The target was an EfeO-type cupredoxin-like domain-containing protein from Methylocystis echinoides, of which this sequence may represent one domain.

Target sequence: MCDPAAASTTVVIEKFAFSPAEISAPVGARILFLNRDQAPHAVVGENVNGEVFHSQEHIEEDGTYSVELTTPGEIEFHCGVHSAMKGRITVSK

Starting binder, a 113-residue nanobody: EVQLVESGGGVVQPGGSLRLSCVASRIDISTNFMAWYRQTPGNQRDWLATINDVGNTQYADSVKGRFTVSRDNAKNTVYLQMNSLRPEDTALYYCRDLLDDYWGQGTLVTVSS

Structure prediction before any mutation:
């Protein structure tokens, strides 16, 4: 399949948005969030069974948080500080 | 102790090219997210590019098409190929390990006639 981000990727947090906001990656891939905003952010991800990852309360400017994808399915993620910021990860076997 | 050592900086004319190297010790870059940043006096460091644990790359818009990040896992080294250099590319260039949050000392690039 044509998945441009089929492996590990960096999600840049800038101007109160995730880039990319839509991610496809296999189980075992690592997603790293890099905050380029001066404002702190947090990242919370949830699947159908509940929360699957939660960053530190404040990812400060130039701070990072990473997570390894372990369960196939859809994860919706958002900023824990600015809840209108959203994205989605599709995890494949 | 973990060290990231940048090299390859120097003085180059506008339109020229340079290749920077970042040699890592006591960490394994092949399982890491490595990044290049630059800093001009009086400004914060700017992210330029990342190469991740599987070799995928991402670039800031300001350098896309001119700069290329790559690596040689056998030498535990990350490279930044800089083409079509302009005076505004003059800066101190840093290598960073994003997962473990280590920084190098920087290597100076000066682009001037």
């Amino acid at each position: 399949m044509c998945d441009p981000a089929a492996a590990s990727t960096t999600v840049v947090i800038e101007k109160f948005a995730f880039s990319p906001a839509e991610i496809s990656a296999p189980v075992g891939a690592r997603i790293l969030f890099l905050n380029r905003d001066q404002a702190p952010h947090a990242v919370v991800g949830e699947n159908v069974n509940g929360e699957v990852f939660h960053s530190q309360e404040h990812i400060e400017e130039d701070g990072t948080y990473s997570v390894e994808l372990t369960t196939p399915g859809e994860i919706e993620f958002h900023c824990g500080v600015h809840s209108a910021m959203k994205g989605r990860i599709t995890v494949s076997k | 102790e973990v060290q990231l050592v940048e090299s390859g900086g120097g003085v180059v004319q506008p339109g020229g090219s340079l290749r920077l190297s970042c040699v890592a010790s006591r960490i394994d870059i092949s399982t890491n997210f490595m990044a290049w940043y630059r800093q001009t006096p009086g400004n914060q460091r700017d992210w330029l590019a990342t190469i991740n644990d599987v070799g995928n790359t991402q670039y800031a818009d300001s350098v896309k098409g001119r700069f290329t990040v790559s690596r040689d896992n056998a030498k535990n080294t990350v490279y930044l190929q800089m083409n079509s250099l302009r005076p505004e590319d003059t800066a101190l260039y840093y290598c960073r390990d994003l997962l473990d949050d280590y920084w190098g000392q920087g290597t100076l690039v000066t682009v001037s006639s």

The site ran from a short helix (A5–A7), through the loop residue S8, onto strands carrying T9–V12, R30, L32, L34, D62 and T64. Nanobody positions are numbered sequentially, not by an antibody scheme. All structures and effects on binding were computed, and none was measured. Each mutant was built on and compared with the reference, meaning the best design up to that point.

Engineered into the starting design, N56H and Q58N were predicted to loosen binding. Both positions lay in CDR2, where N56 had hydrogen-bonded to the backbone of target S8 and Q58 to both the backbone and side chain of target T10. Histidine is bulkier than asparagine, and asparagine is one carbon shorter than glutamine, so either could have misaligned these bonds. The mutant could not be placed reliably on the target and was set aside.

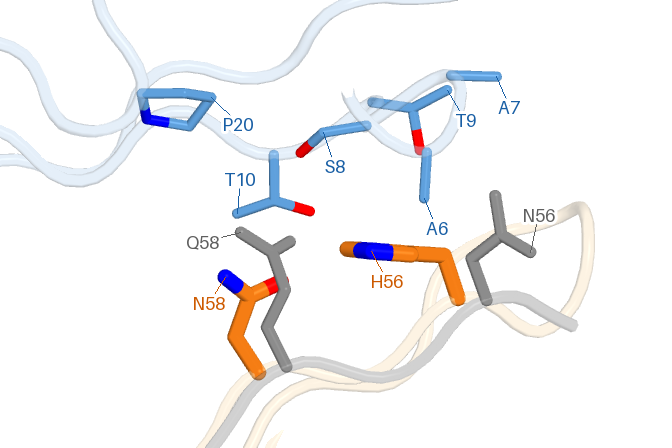
N56H and Q58N near target S8 and T10, with old side chains in gray, new ones in orange and target residues in blue. Only one of the repeated predictions is pictured each time, with dashes for its possible hydrogen bonds; the description keeps to bonds found in a majority of the models.

For L98M with L99T, in CDR3, the computed verdict was strongly destabilizing for binding. L98 had rested against target L32 and T64, with a backbone hydrogen bond to T64, while L99 lay against R30 and L32. A more flexible methionine beside a small, polar threonine may have covered this patch less well, though the mutant's position was too uncertain to tell.

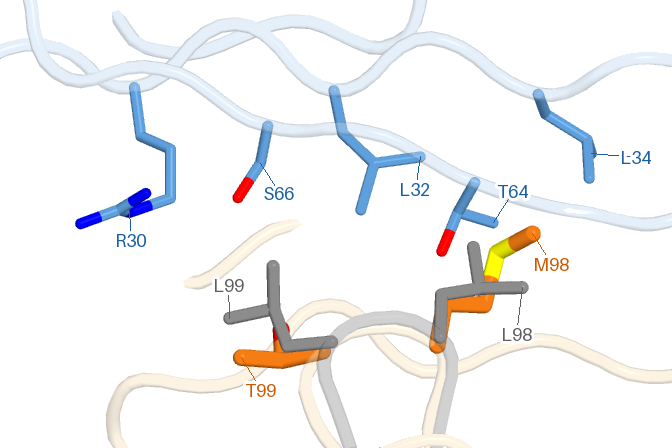
L98M and L99T, overlaid on the earlier pose, near target R30, L32 and T64.

D28T was predicted to leave binding essentially unchanged. Neither residue at this CDR1 position touched the target consistently, which probably explained why losing the charge mattered so little. The starting design remained the reference.

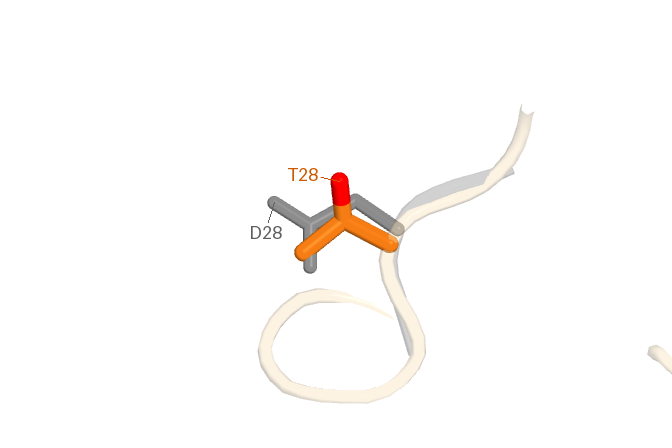
D28T, with no target residue close enough to be drawn.

Introduced together, F33N and D53T greatly loosened predicted binding. The F33 ring in CDR1 had bridged target S8, T9, R30 and L32, and D53 in CDR2 had hydrogen-bonded to S8. Asparagine offers little of a ring's broad nonpolar surface, and threonine lacks aspartate's charge. No dependable model of the complex emerged, and the two effects could not be separated.

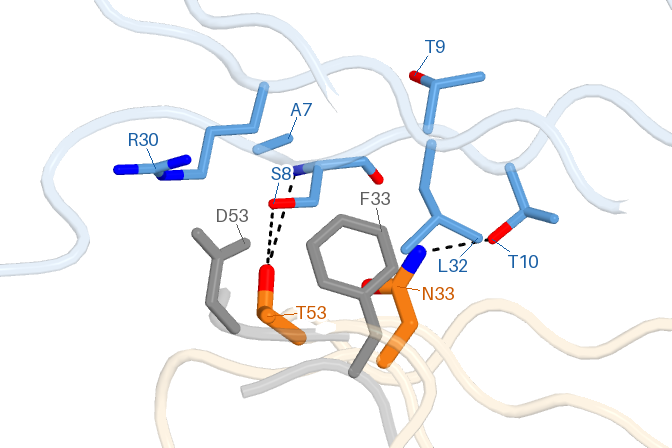
F33N and D53T near target S8, T9, R30 and L32.

The pairing of F33Y and T50N was judged in the modelling to be highly destabilizing for binding. Tyrosine kept the ring but added a hydroxyl among the target residues that F33 had contacted. T50, in CDR2, had only grazed target T10. Either the hydroxyl or the new amide might have been hard to accommodate, but the binding mode was unresolved.

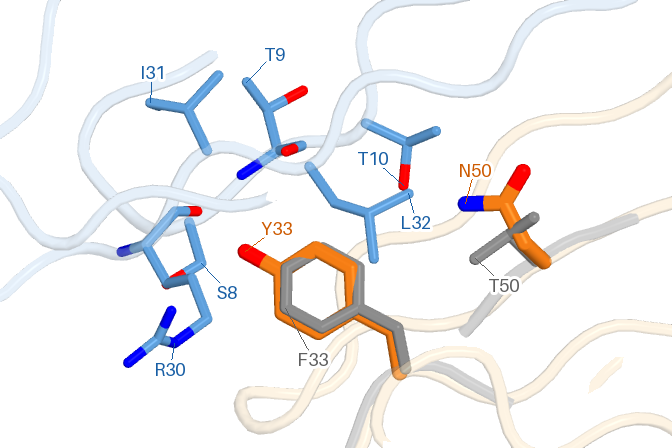
F33Y and T50N, overlaid on the earlier pose, near target T10, R30 and L32.

T50D with L98F was expected to weaken binding severely. The first substitution put a charge near target T10, and the second put a rigid ring where leucine had fitted against L32 and T64. Burial of the charge and crowding by the ring were both plausible causes, with no trustworthy placement to decide between them.

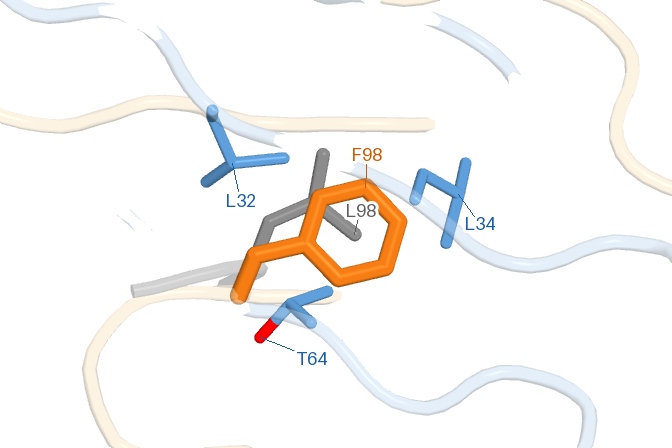
L98F, overlaid on the earlier pose, near target L32, L34 and T64.

Built into the reference, F33Y and D53A loosened binding in the prediction. Alanine could not reproduce the side-chain hydrogen bond from D53 to target S8, and tyrosine again added polarity to the ring beside L32. The complex was poorly defined, leaving each substitution's share unknown, and the starting design still stood.

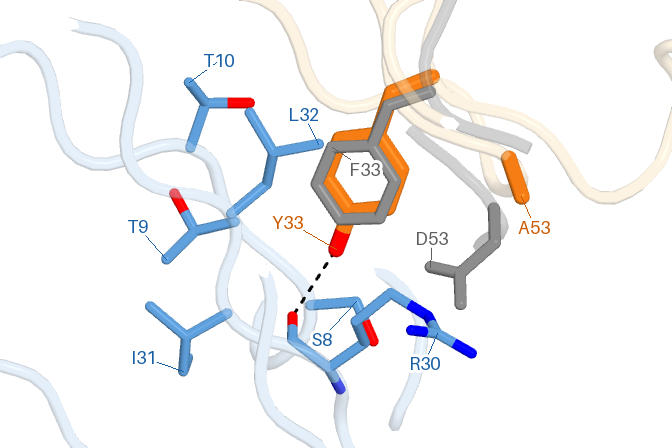
F33Y and D53A near target S8, R30 and L32.

On V54G, the computed call was strongly stabilizing for binding. This CDR2 valine had leaned against target A7 and S8, whereas glycine formed a backbone-to-backbone hydrogen bond with A5. Binder N52, already bonded to the S8 backbone, also gained contact with T9 and a hydrogen bond to T10. Removing the branched side chain probably let the loop settle closer to the target's helix. This mutant became the reference.

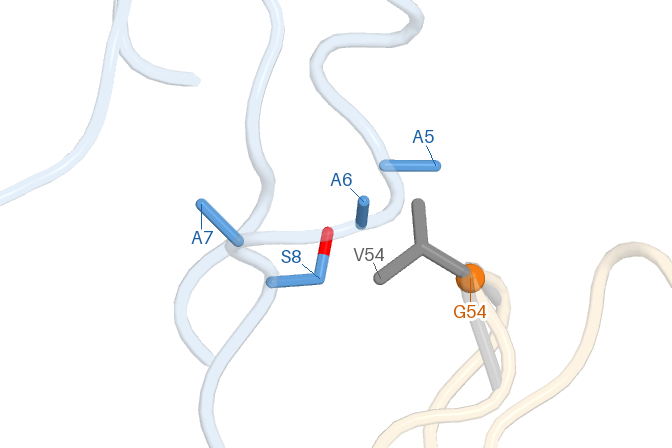
V54G beside target A5, A6, A7 and S8.

Q58S with R96Y weakened predicted binding sharply. Q58 had hydrogen-bonded to the backbone of target T10, and R96, in CDR3, to the backbone of D62. Serine was probably too short to span the first gap, and tyrosine is a poor mimic of arginine's flexible, charged hydrogen-bond donor. The mutant found no convincing orientation and was dropped.

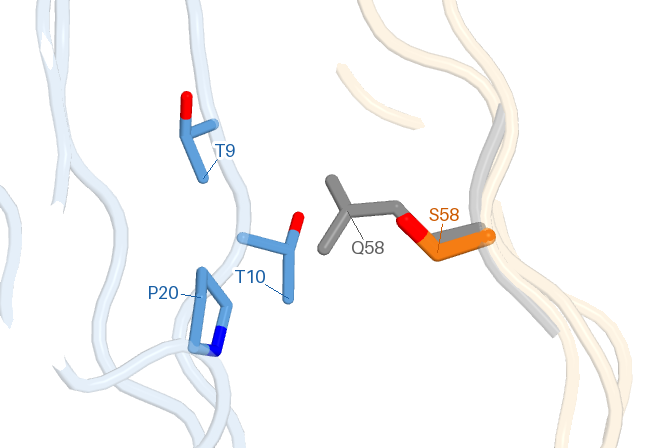
Q58S, overlaid on the earlier pose, near target T9, T10 and P20.

Placed in the same reference, L98K and L99I were predicted to loosen binding greatly. Both leucines had contacted target L32. Lysine brought a charge to that nonpolar spot, not far from the positive R30, while isoleucine moved the branch point closer to the backbone. The charge looked the likelier problem on chemical grounds, but the model was too uncertain to confirm it.

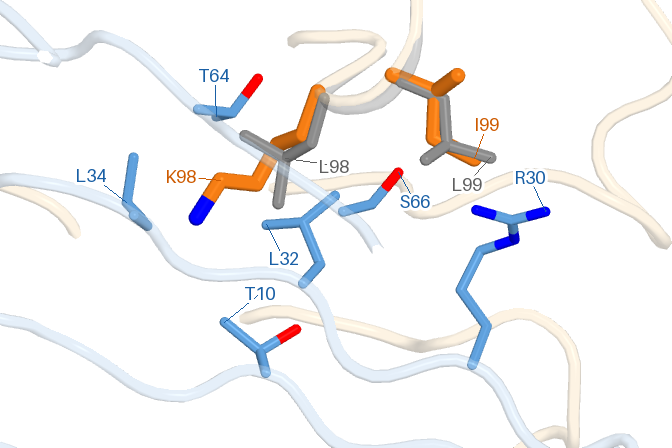
L98K and L99I, overlaid on the earlier pose, near target R30, L32 and T64.

For D53Y with L98Y, the modelled verdict was severely destabilizing for binding. Large rings replaced both the aspartate bonded to target S8 and the leucine seated against L32 and T64. Neither space may have suited such bulk, although no reliable complex was available to show a clash.

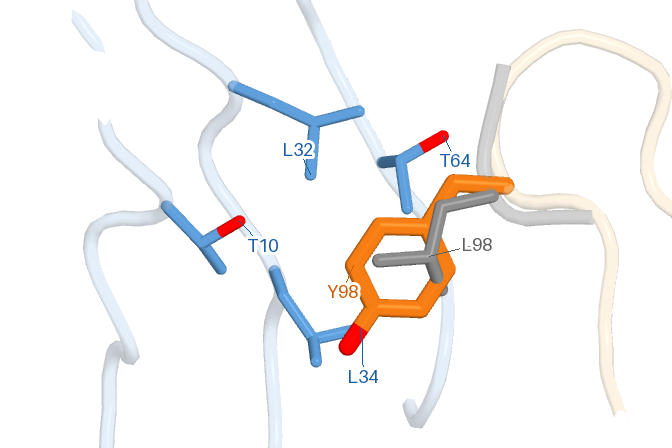
L98Y, overlaid on the earlier pose, near target L32, L34 and T64.

N52Y with D53N was expected to weaken binding greatly. N52 had sat against target S8 and T9, hydrogen-bonding to the S8 backbone and to T10, so tyrosine may have been too large for the space. D53N kept the shape of the neighbouring S8 partner but removed its charge. The mutant's placement was doubtful, and the V54G design remained the reference.

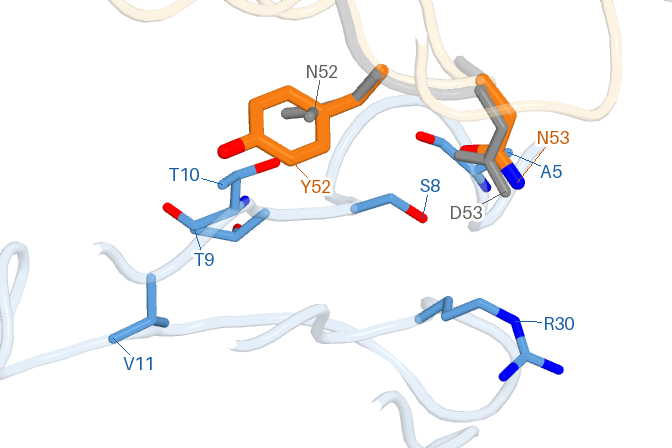
N52Y and D53N, overlaid on the earlier pose, near target S8, T9, T10 and R30.

Engineered into the reference, T31R and D101S tightened predicted binding. T31, in CDR1, had made no lasting contact, whereas R31 hydrogen-bonded through its backbone to target R30. Position 101, in CDR3, had no consistent contact before or after. Since the new bond did not use the arginine side chain, a small loop shift or the more positive overall charge may have contributed. Neither substitution could be credited alone, and both were carried forward.

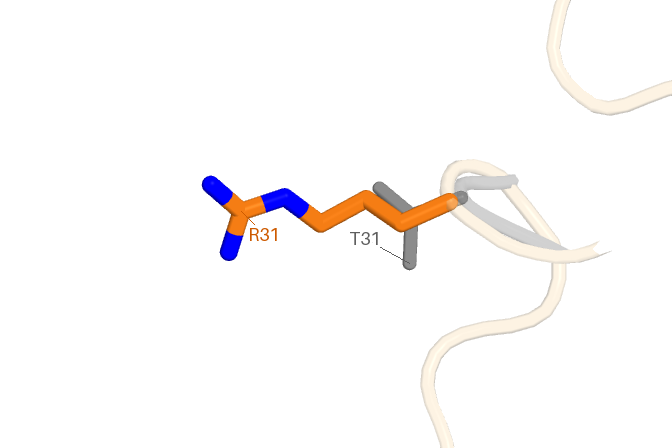
T31R, with no target residue close enough to be drawn.

The combination of N32K and Q58E was computed to be strongly destabilizing for binding. N32, in CDR1, had not regularly touched the target. Q58 had bonded to the T10 backbone, and glutamate, though similar in size, cannot donate a hydrogen bond as glutamine does. That offered one explanation, but the complex was unresolved and the lysine could not be cleared.

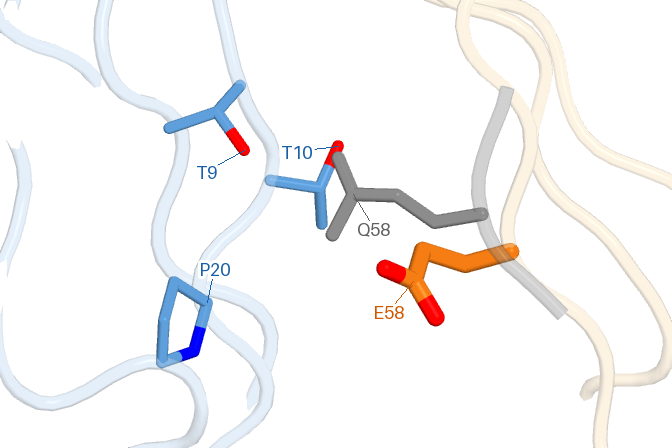
Q58E near target T9, T10 and P20.

D53G with N56S was predicted to weaken binding. In this reference, D53 formed a salt bridge with target R30 as well as its hydrogen bond to S8, and N56 bonded to the S8 backbone. G53 merely brushed A5 and S8, and S56 only skimmed S8. Binder F33 gained contact with T9, which apparently did not make up for the lost polar bonds.

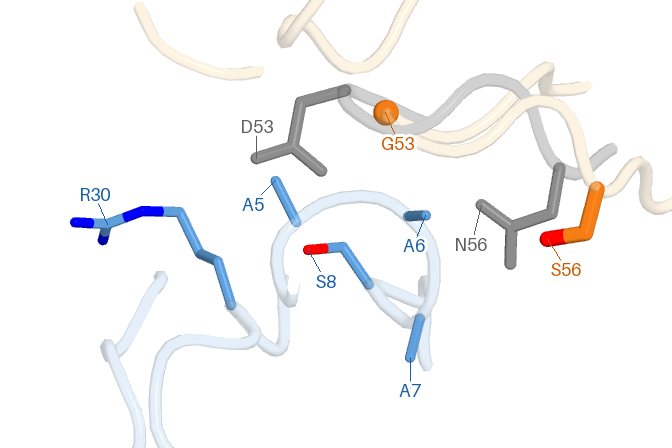
D53G and N56S near target A5, S8 and R30.

Added to that same reference, D53Y and N56S loosened modelled binding severely. Y53 lay against target A5 and S8 without replacing the aspartate's bonds, and S56 again scarcely reached S8. F33 picked up T9, but binder N52 lost its bond to the S8 backbone and G54 its bond to A5. Because the previous mutant shared N56S, the larger penalty pointed to the tyrosine, whose bulk probably displaced CDR2. Neither mutant was kept.

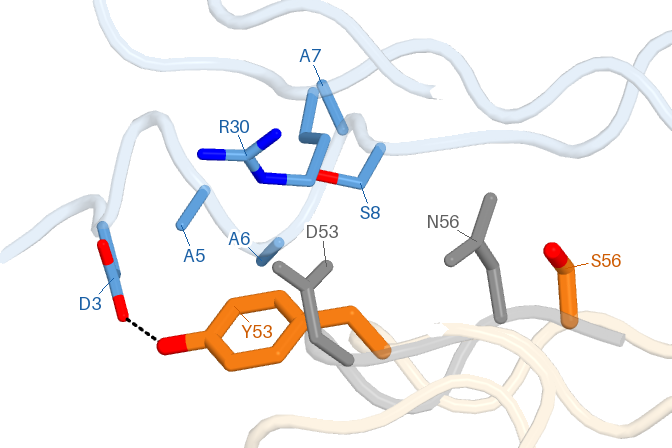
D53Y and N56S near target A5, S8 and R30.

For N52T with L99N, the predicted verdict was stabilizing for binding. T52 stayed against target S8 and T9 but gave up the asparagine's hydrogen bonds, and N99 only grazed R30, L32 and S66, where leucine had rested on L32. Elsewhere, framework Y37 gained a hydrogen bond and close contact with target D62, and Q58 gained a bond to the S19 backbone. The binder's Q44 lost its bond to E61, G54 lost its bond to A5, and Q58 no longer pressed against T10. This trade suggested a slight reseating of the nanobody, though the contacts did not clearly explain the gain. The pair entered the reference together.

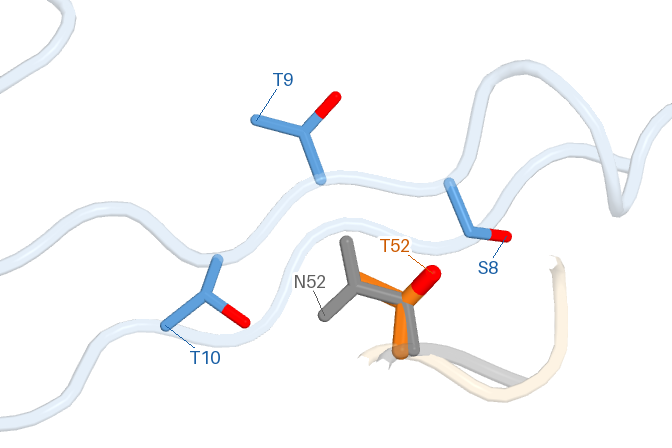
N52T beside target S8, T9 and T10.

F33Y, on its own, was predicted to weaken binding greatly. F33 had been nestled against target S8, R30 and L32, and with tyrosine the nanobody no longer docked convincingly. Here the penalty could be traced to one added hydroxyl, which presumably lacked room or a hydrogen-bond partner. It may also have contributed to the losses in both earlier mutants containing F33Y.

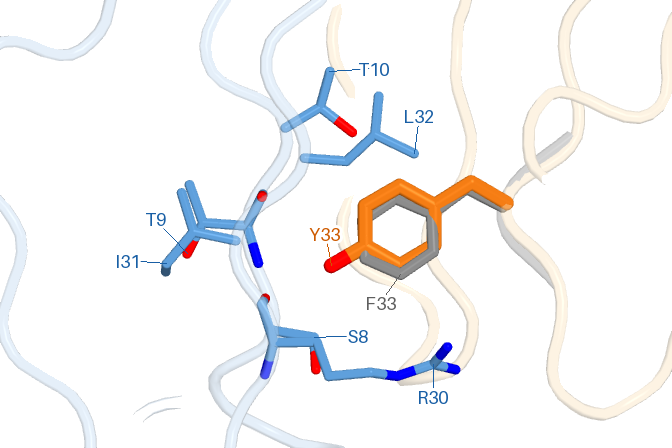
F33Y, overlaid on the earlier pose, near target S8, R30 and L32.

Engineered into the reference, F33I and G54A sharply loosened predicted binding. Isoleucine kept position 33 nonpolar but lacked the flat ring that had spanned target S8, R30 and L32. Alanine restored a side chain where G54 lightly touched A5 and A6. Either could have disturbed the fit, and the uncertain model did not distinguish them. The mutant was set aside.

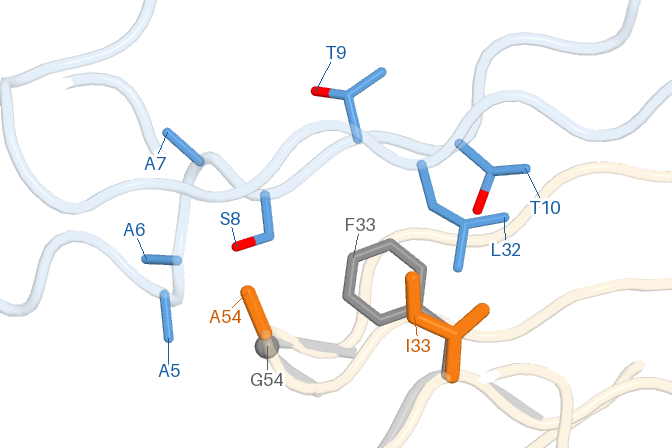
F33I and G54A, overlaid on the earlier pose, near target A5, A6, S8 and L32.

The best design overall carried T31R, N52T, V54G, L99N and D101S. Its predicted binding was far better than that of the start, and its interface was modelled with confidence.

Final sequence: EVQLVESGGGVVQPGGSLRLSCVASRIDISRNFMAWYRQTPGNQRDWLATITDGGNTQYADSVKGRFTVSRDNAKNTVYLQMNSLRPEDTALYYCRDLNDSYWGQGTLVTVSS

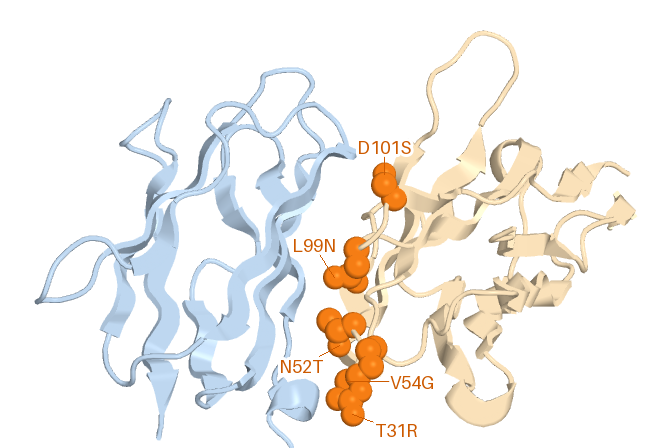
The final complex, with the target in pale blue, the binder in pale orange and side chains that differ from the start as orange spheres.

The predictions favored a nonpolar core: phenylalanine at binder position 33 against target S8, R30 and L32, and leucine at 98 against L32 and T64. Framework W47 covered V12, L34 and R36, but was never varied. Around that core, they favored polar side chains with the right reach: D53 for S8 and R30, N56 for the A6 and S8 backbone, Q58 for the T10 and S19 backbone, and R96 and Y37 for D62. They also favored glycine at 54, beside the target's helix, and a compact residue at 52, while position 99 did not need to stay hydrophobic.

The clearest things to avoid were tyrosine at 33, tyrosine at 53 and a return to valine at 54. Mutants that put rings or a charge at 98, enlarged 52, added an amide or acid at 50, or replaced N56 or Q58 also fared poorly in the predictions, but those warnings rested on paired substitutions and were less certain.